# Minibinder substitutions against a ferritin-like domain-containing protein

The target was a ferritin-like domain-containing protein.

Target sequence: MKVKSLLDLFIHDLSDVYSAEKQITRALPKLVRAASDESLKNAFQQHLEETQGQIERLDQVVESHDELRIMRMKCHALEGLVEEAQELIESTEAGPVRDAGLIGAAQKVEHYEIATYGTLVAMAKKLELNQAAELLAATLAEEKSTDEKLTDIAEKQ

Starting binder: SRDERLISLAADMYGEDPEDLELILKLFKKRRRAKAGGGDDDDDLDDDLYTAEEFIAFYEKYFMPV

The two are predicted to dock like this:
């Protein structure tokens, strides 16, 4: 697709984040099992549950506006972040060092999502897609909350 | 058990780690119970009927690429 308008960019970025969410969902069970600290395991488990709702919310965004669709796409940024997390697991033993690495890897994912959803909310408002803006803002708030939780866990270690 | 056979089948079908599928099935059951209007009580999870088709649809919706 050639991106010529703000709407085209929104559809492109919406489709990209849909791929990112599916990649995150697939990665999170691996993070839960790799983590040693119970608070970290619980944070990953809770985020797995939230990510399912975030995918549903993206479906609701599309359903609320006839001009929107999800295109088949692969988020390359998220693919790279997941690969780095896997390399971390493969190069460490279970324990506090791996946990520190997992927190860092997970926070990179959260900051990617915060940036992506923040721009999606701004674009939705400018395009006057009011339901989309509301739904995407809910996800943005969840991602910010997860990032804060991971910081809290990291500071206790 | 039925859950163990489903996990083994799904693991083979999708090339996934069975332990990952255990976590995913647990999530599926929790979500099913929430949709049925139940509380956070999961004492009845194994007594609830679900079909293999329902679990496979859940997995494909949320865990497989489009």

All structures and effects on binding were computed rather than measured, and reflect how a prediction model judged each interface.

## 1. I24W

In the binder's second helix, I24 rested against target P29. The I24W mutant came out ahead in the prediction and became the incumbent. W24 lay against target R26, and binder Y62 and F63 gained backbone hydrogen bonds to target T25 and R26, although some contacts with target K30 and R33 were lost. The larger ring probably seated the binder better here.

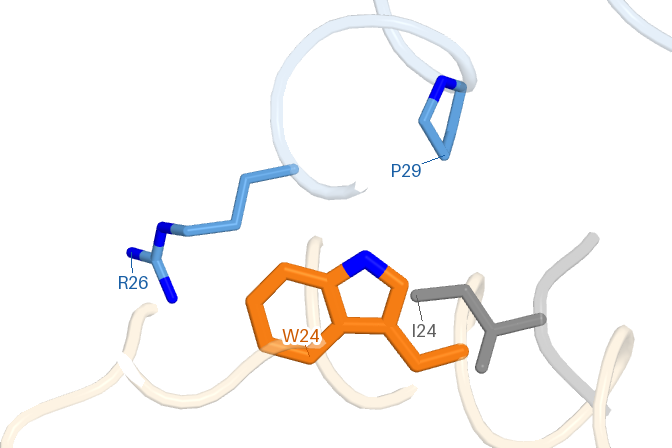
I24W near target R26 and P29, with the old side chain gray, the new one orange and target residues blue. The close-ups each come from a single predicted structure, whose polar contacts are dashed; only those that persist from model to model count as bonds in the text.

## 2. E60I, Y62D, M64D, V66N

This mutant combined E60I, Y62D, M64D and V66N. Binder E60 and M64 had made backbone hydrogen bonds to target K22, Y62 had covered target Q52, I55 and E56, and V66 had touched target Y18, S19 and R72. The predicted effect was strongly negative. The binder shifted, and the new residues made glancing contact at most. Lost nonpolar packing may have contributed, but no single substitution could be blamed.

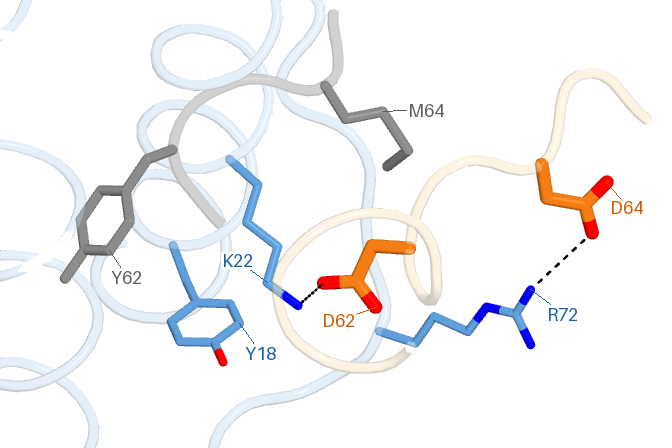
Y62D and M64D near target Y18, K22 and R72, with the old binder overlaid on the new pose.

## 3. Y62I

Y62I replaced the third-helix tyrosine that lay across target Q52, I55 and E56 and hydrogen-bonded to E56. It fell far behind in the prediction. The binder could not be placed reliably, suggesting that hydrophobicity alone could not replace the ring's reach and flat surface.

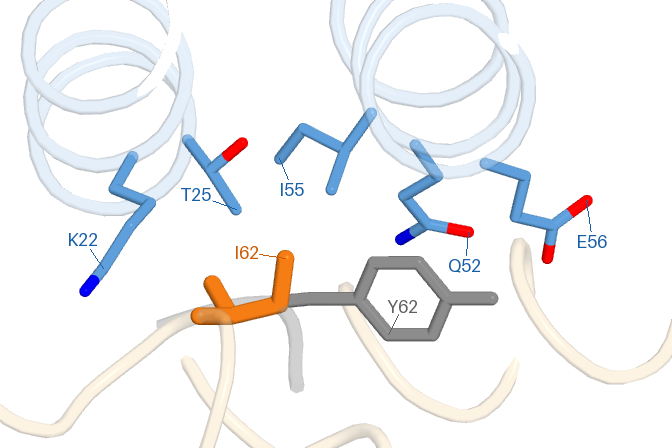
Y62I with target K22, T25, Q52, I55 and E56.

## 4. M64N

M64N altered a residue in the binder's tail that made a backbone hydrogen bond to target K22. The prediction put this mutant far behind the incumbent. No dependable binding arrangement emerged, and the old backbone contact did not explain why the side chain mattered.

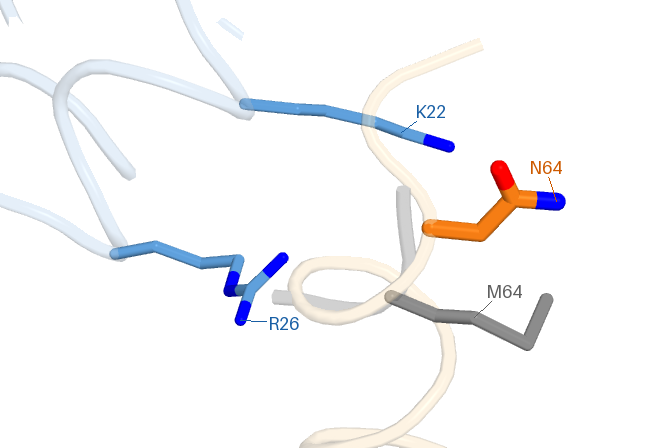
M64N beside target K22 and R26.

## 5. L27V

L27V shortened a second-helix residue that touched target L48. Its predicted effect was positive, and it was carried forward. V27 met target L48, E49 and Q52, and binder D17 regained a salt bridge to target R33, while binder Y62 lost its hydrogen bond to target E56. The compact valine may have let the helix settle more snugly.

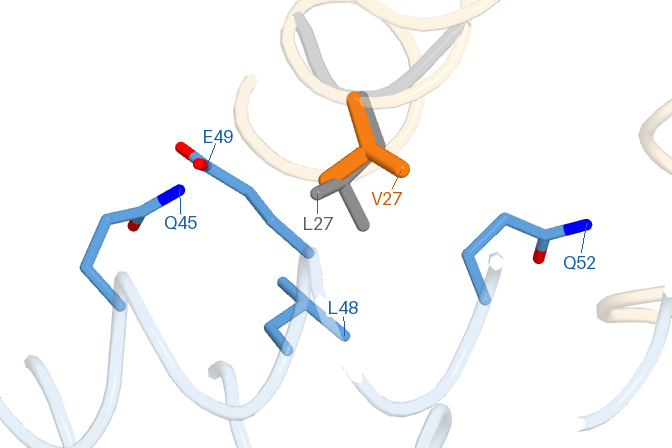
L27V among target Q45, L48, E49 and Q52, with the old binder overlaid on the new pose.

## 6. L23A, D48S, M64A, V66Q

L23A, D48S, M64A and V66Q were made together. Binder L23 had contacted target P29 and V32, D48 had no steady partner, and M64 and V66 only grazed the target around K22. The combination came out ahead in the prediction, and all four were kept. A23 still touched target P29, and Q66 packed against and hydrogen-bonded to target S19, while S48 and A64 added no contacts. The new hydrogen bond may have helped, but its contribution was not isolated.

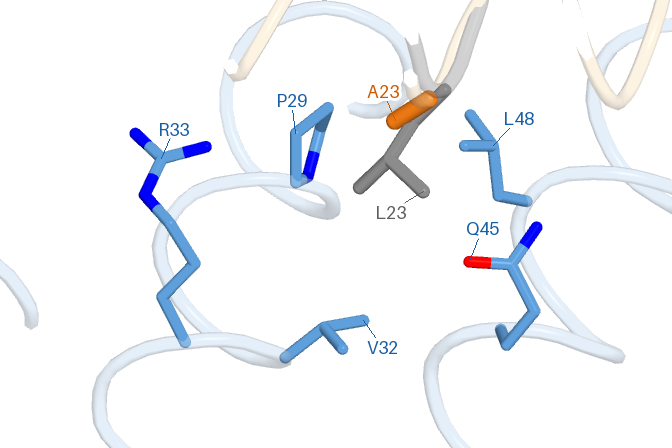
L23A with target P29, V32, R33, Q45 and L48.

## 7. E19D, D20H, Y59H, P65I

This mutant carried E19D, D20H, Y59H and P65I. Binder E19 and D20 had formed salt bridges to target R33, and D20 also to target K30. P65 had leaned on target R26, and Y59 had no lasting contact. The predicted effect was large and negative, with no trustworthy placement of the binder. Disrupted charge pairing was one plausible cause among the four changes.

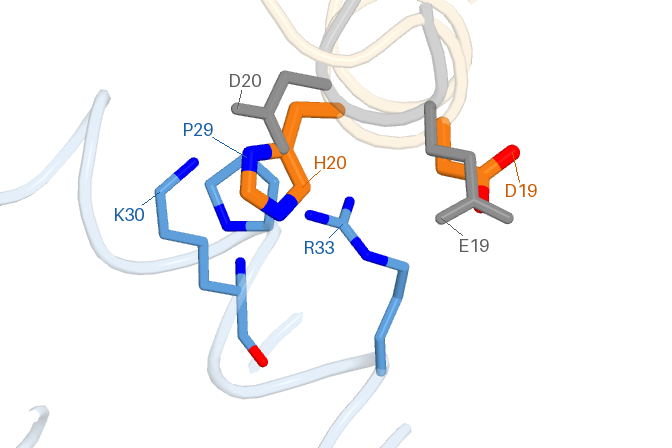
D20H and E19D near target P29, K30 and R33, with the mutant overlaid on the earlier pose.

## 8. E16W

E16W put tryptophan in place of a loop glutamate that paired with target R26. The mutant finished far behind in the prediction, and its position on the target was uncertain. A bulky neutral ring apparently could not make up for the salt bridge.

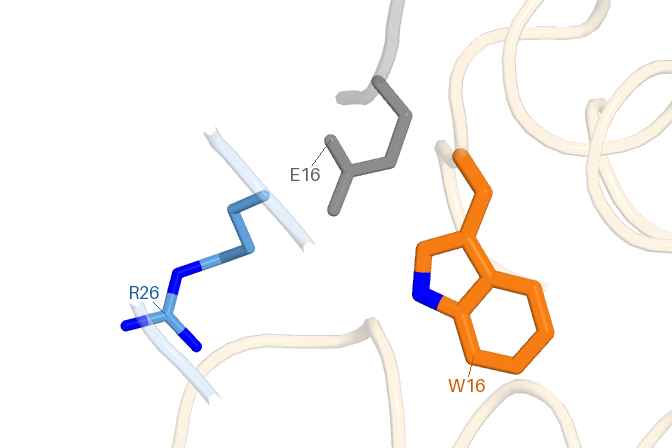
E16W beside target R26.

## 9. R31K

R31K exchanged one basic residue for another where the binder's second helix formed a salt bridge with target E56. The predicted effect was about neutral, so the incumbent stayed. K31 kept the bridge and hydrogen-bonded to target Q52, suggesting that either long, positive side chain could serve.

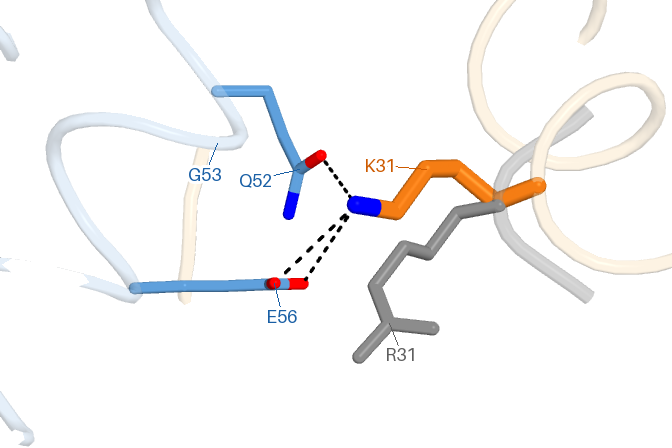
R31K with target Q52, G53 and E56.

## 10. E16Y, F58T, Y62Q, Q66D

E16Y, F58T, Y62Q and Q66D all changed interface residues. Binder E16 had paired with target R26, F58 and Y62 had both met target Q52, and Q66 had hydrogen-bonded to target S19. The prediction left this mutant far behind. It had no reliable docking position, perhaps because a salt bridge and two contacting rings were removed at once.

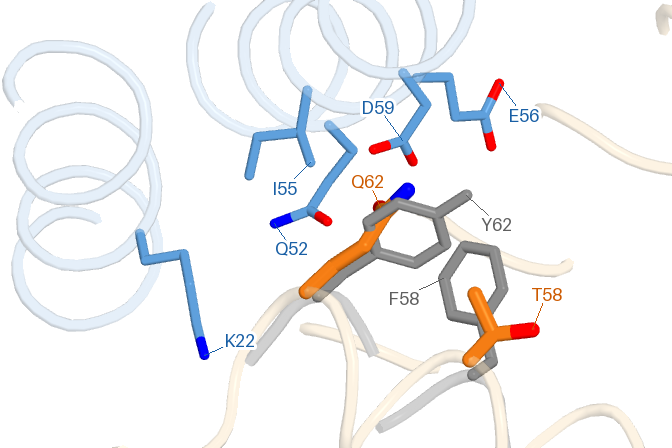
Y62Q and F58T with target K22, Q52, I55, E56 and D59.

## 11. E16T

E16T gave the binder a small polar residue where glutamate had reached target R26. A strongly negative predicted effect followed. T16 made no steady contact, binder W24 also parted from target R26, and binder Q66 left target S19. As with E16W, losing the negative charge was the likely cause.

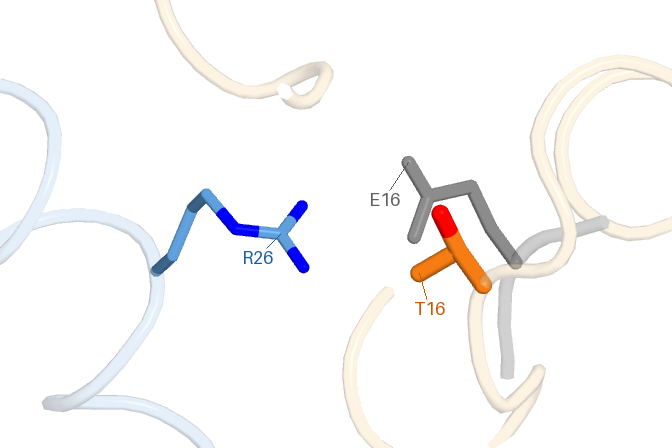
E16T beside target R26.

## 12. R31S

R31S replaced the arginine that lay against target E56 and paired with its charge. This mutant came out far behind in the prediction. S31 scarcely reached that glutamate. Since lysine had been tolerated, the position probably needed length and positive charge.

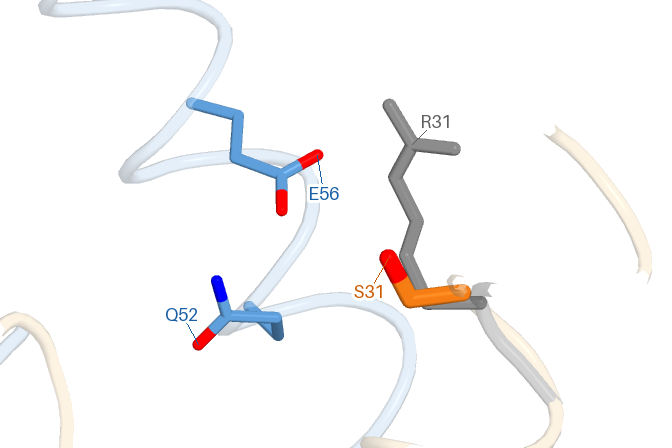
R31S with target Q52 and E56.

## 13. K26R

K26R changed a lysine in the binder's second helix that only brushed target Q45. The predicted effect was negative. The new arginine made equally little contact, but binder W24 moved from target R26 and P29 toward T25 and Q52, losing a hydrogen bond to the T25 backbone. The cost may therefore have been indirect.

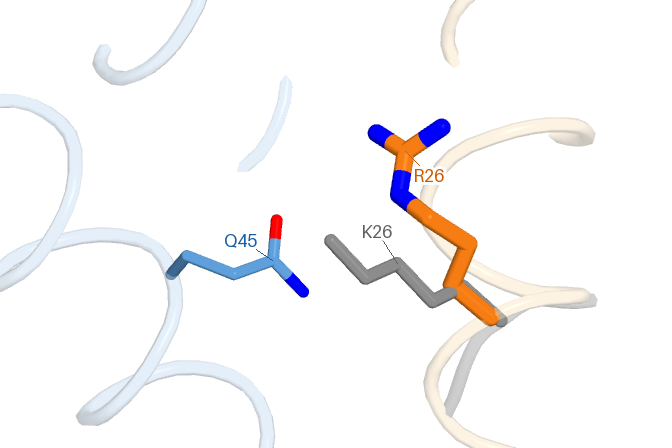
Binder K26R beside target Q45.

## 14. D20E, F58I, Y62V, F63I

D20E lengthened an acid that paired with target K30 and R33, while F58I, Y62V and F63I removed rings that together covered target T25, Q52, I55 and E56. In the prediction, the mutant trailed far behind and had no convincing placement. Smaller branched side chains may have left that surface unfilled, though D20E could also have contributed.

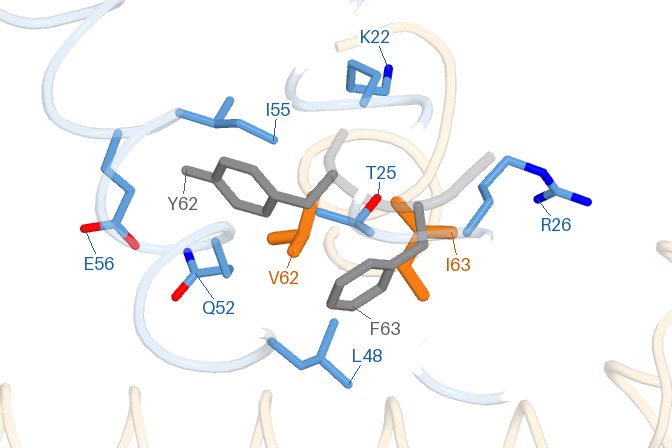
Y62V and F63I near target T25, R26, Q52, I55 and E56, with the mutant overlaid on the earlier pose.

## 15. P65W

P65W replaced the tail proline that rested on target R26. The predicted effect was strongly negative. W65 lay against target S19 and K22 instead, and binder Q66 lost its packing with S19. The large ring may have displaced its neighbour, or the tail may have needed proline's stiffness.

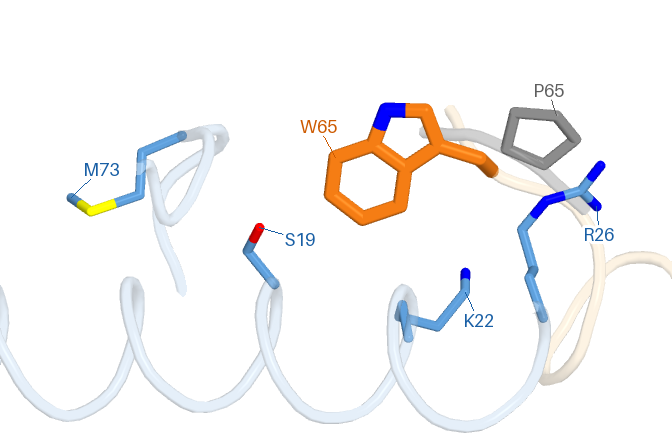
P65W with target S19, K22, R26 and M73.

## 16. A23G

A23G removed the methyl group that touched target P29. It landed far behind the incumbent in the prediction. G23 had no steady target contact, and glycine's flexibility may also have weakened the second helix.

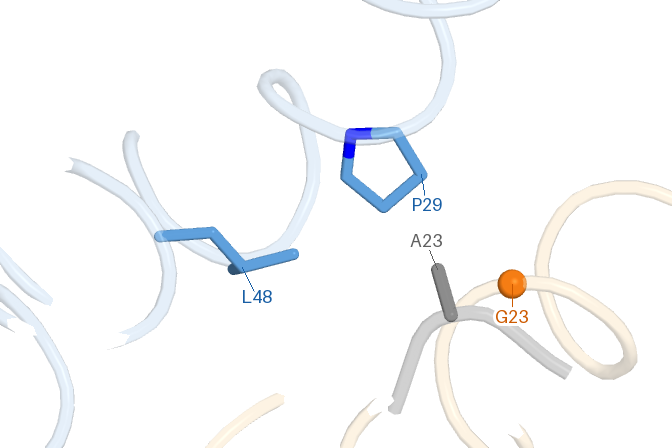
A23G with target P29 and L48.

## 17. Y62T

Y62T substituted threonine for the tyrosine spanning target Q52, I55 and E56. The predicted effect was heavily negative, and the binder's placement was unresolved. As with isoleucine, a short branched side chain seemed unable to stand in for the ring, even with a hydroxyl.

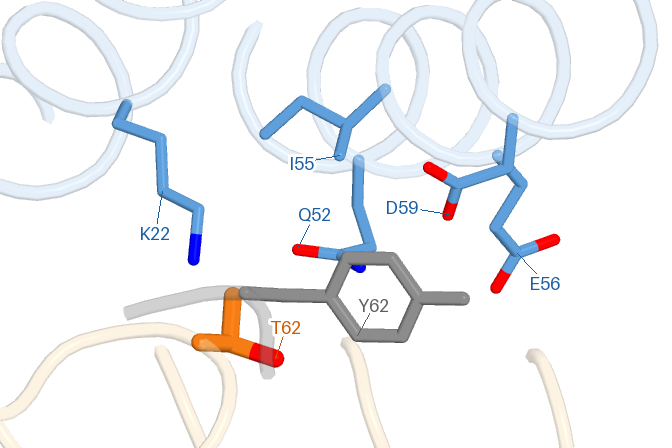
Y62T with target K22, Q52, I55, E56 and D59.

## What the predictions favored

Mutant 6 was the best design, far ahead of the start in the prediction and with a confidently modelled interface. It carried L23A, I24W, L27V, D48S, M64A and V66Q.

Final binder: SRDERLISLAADMYGEDPEDLEAWLKVFKKRRRAKAGGGDDDDDLDDSLYTAEEFIAFYEKYFAPQ

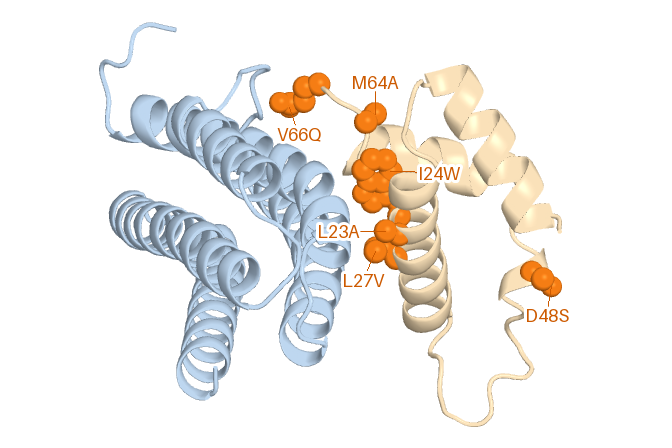
The final complex, with the target pale blue, the binder pale orange and side chains that differ from the start as orange spheres.

The predictions favored a large ring at binder position 24, against target R26, P29 and L48, flanked by compact nonpolar residues at 23 and 27. They also favored tyrosine at 62 over target Q52, I55 and E56, since every mutant lacking it fell far behind. Binder F58 and F63 extended this aromatic patch and Q66 reached target S19, though none was tested alone.

Complementary charges surrounded that core. The models preferred glutamate at binder 16 for target R26, and arginine or lysine at 31 for target E56. Binder D17, E19 and D20 faced the target's K30 and R33 patch, while binder K30 and K61 paired with target E49 and D59.

The predictions argued against removing the charge at binder 16 or 31 or the ring at 62, and against glycine at 23, arginine at 26, asparagine at 64 and tryptophan in place of P65.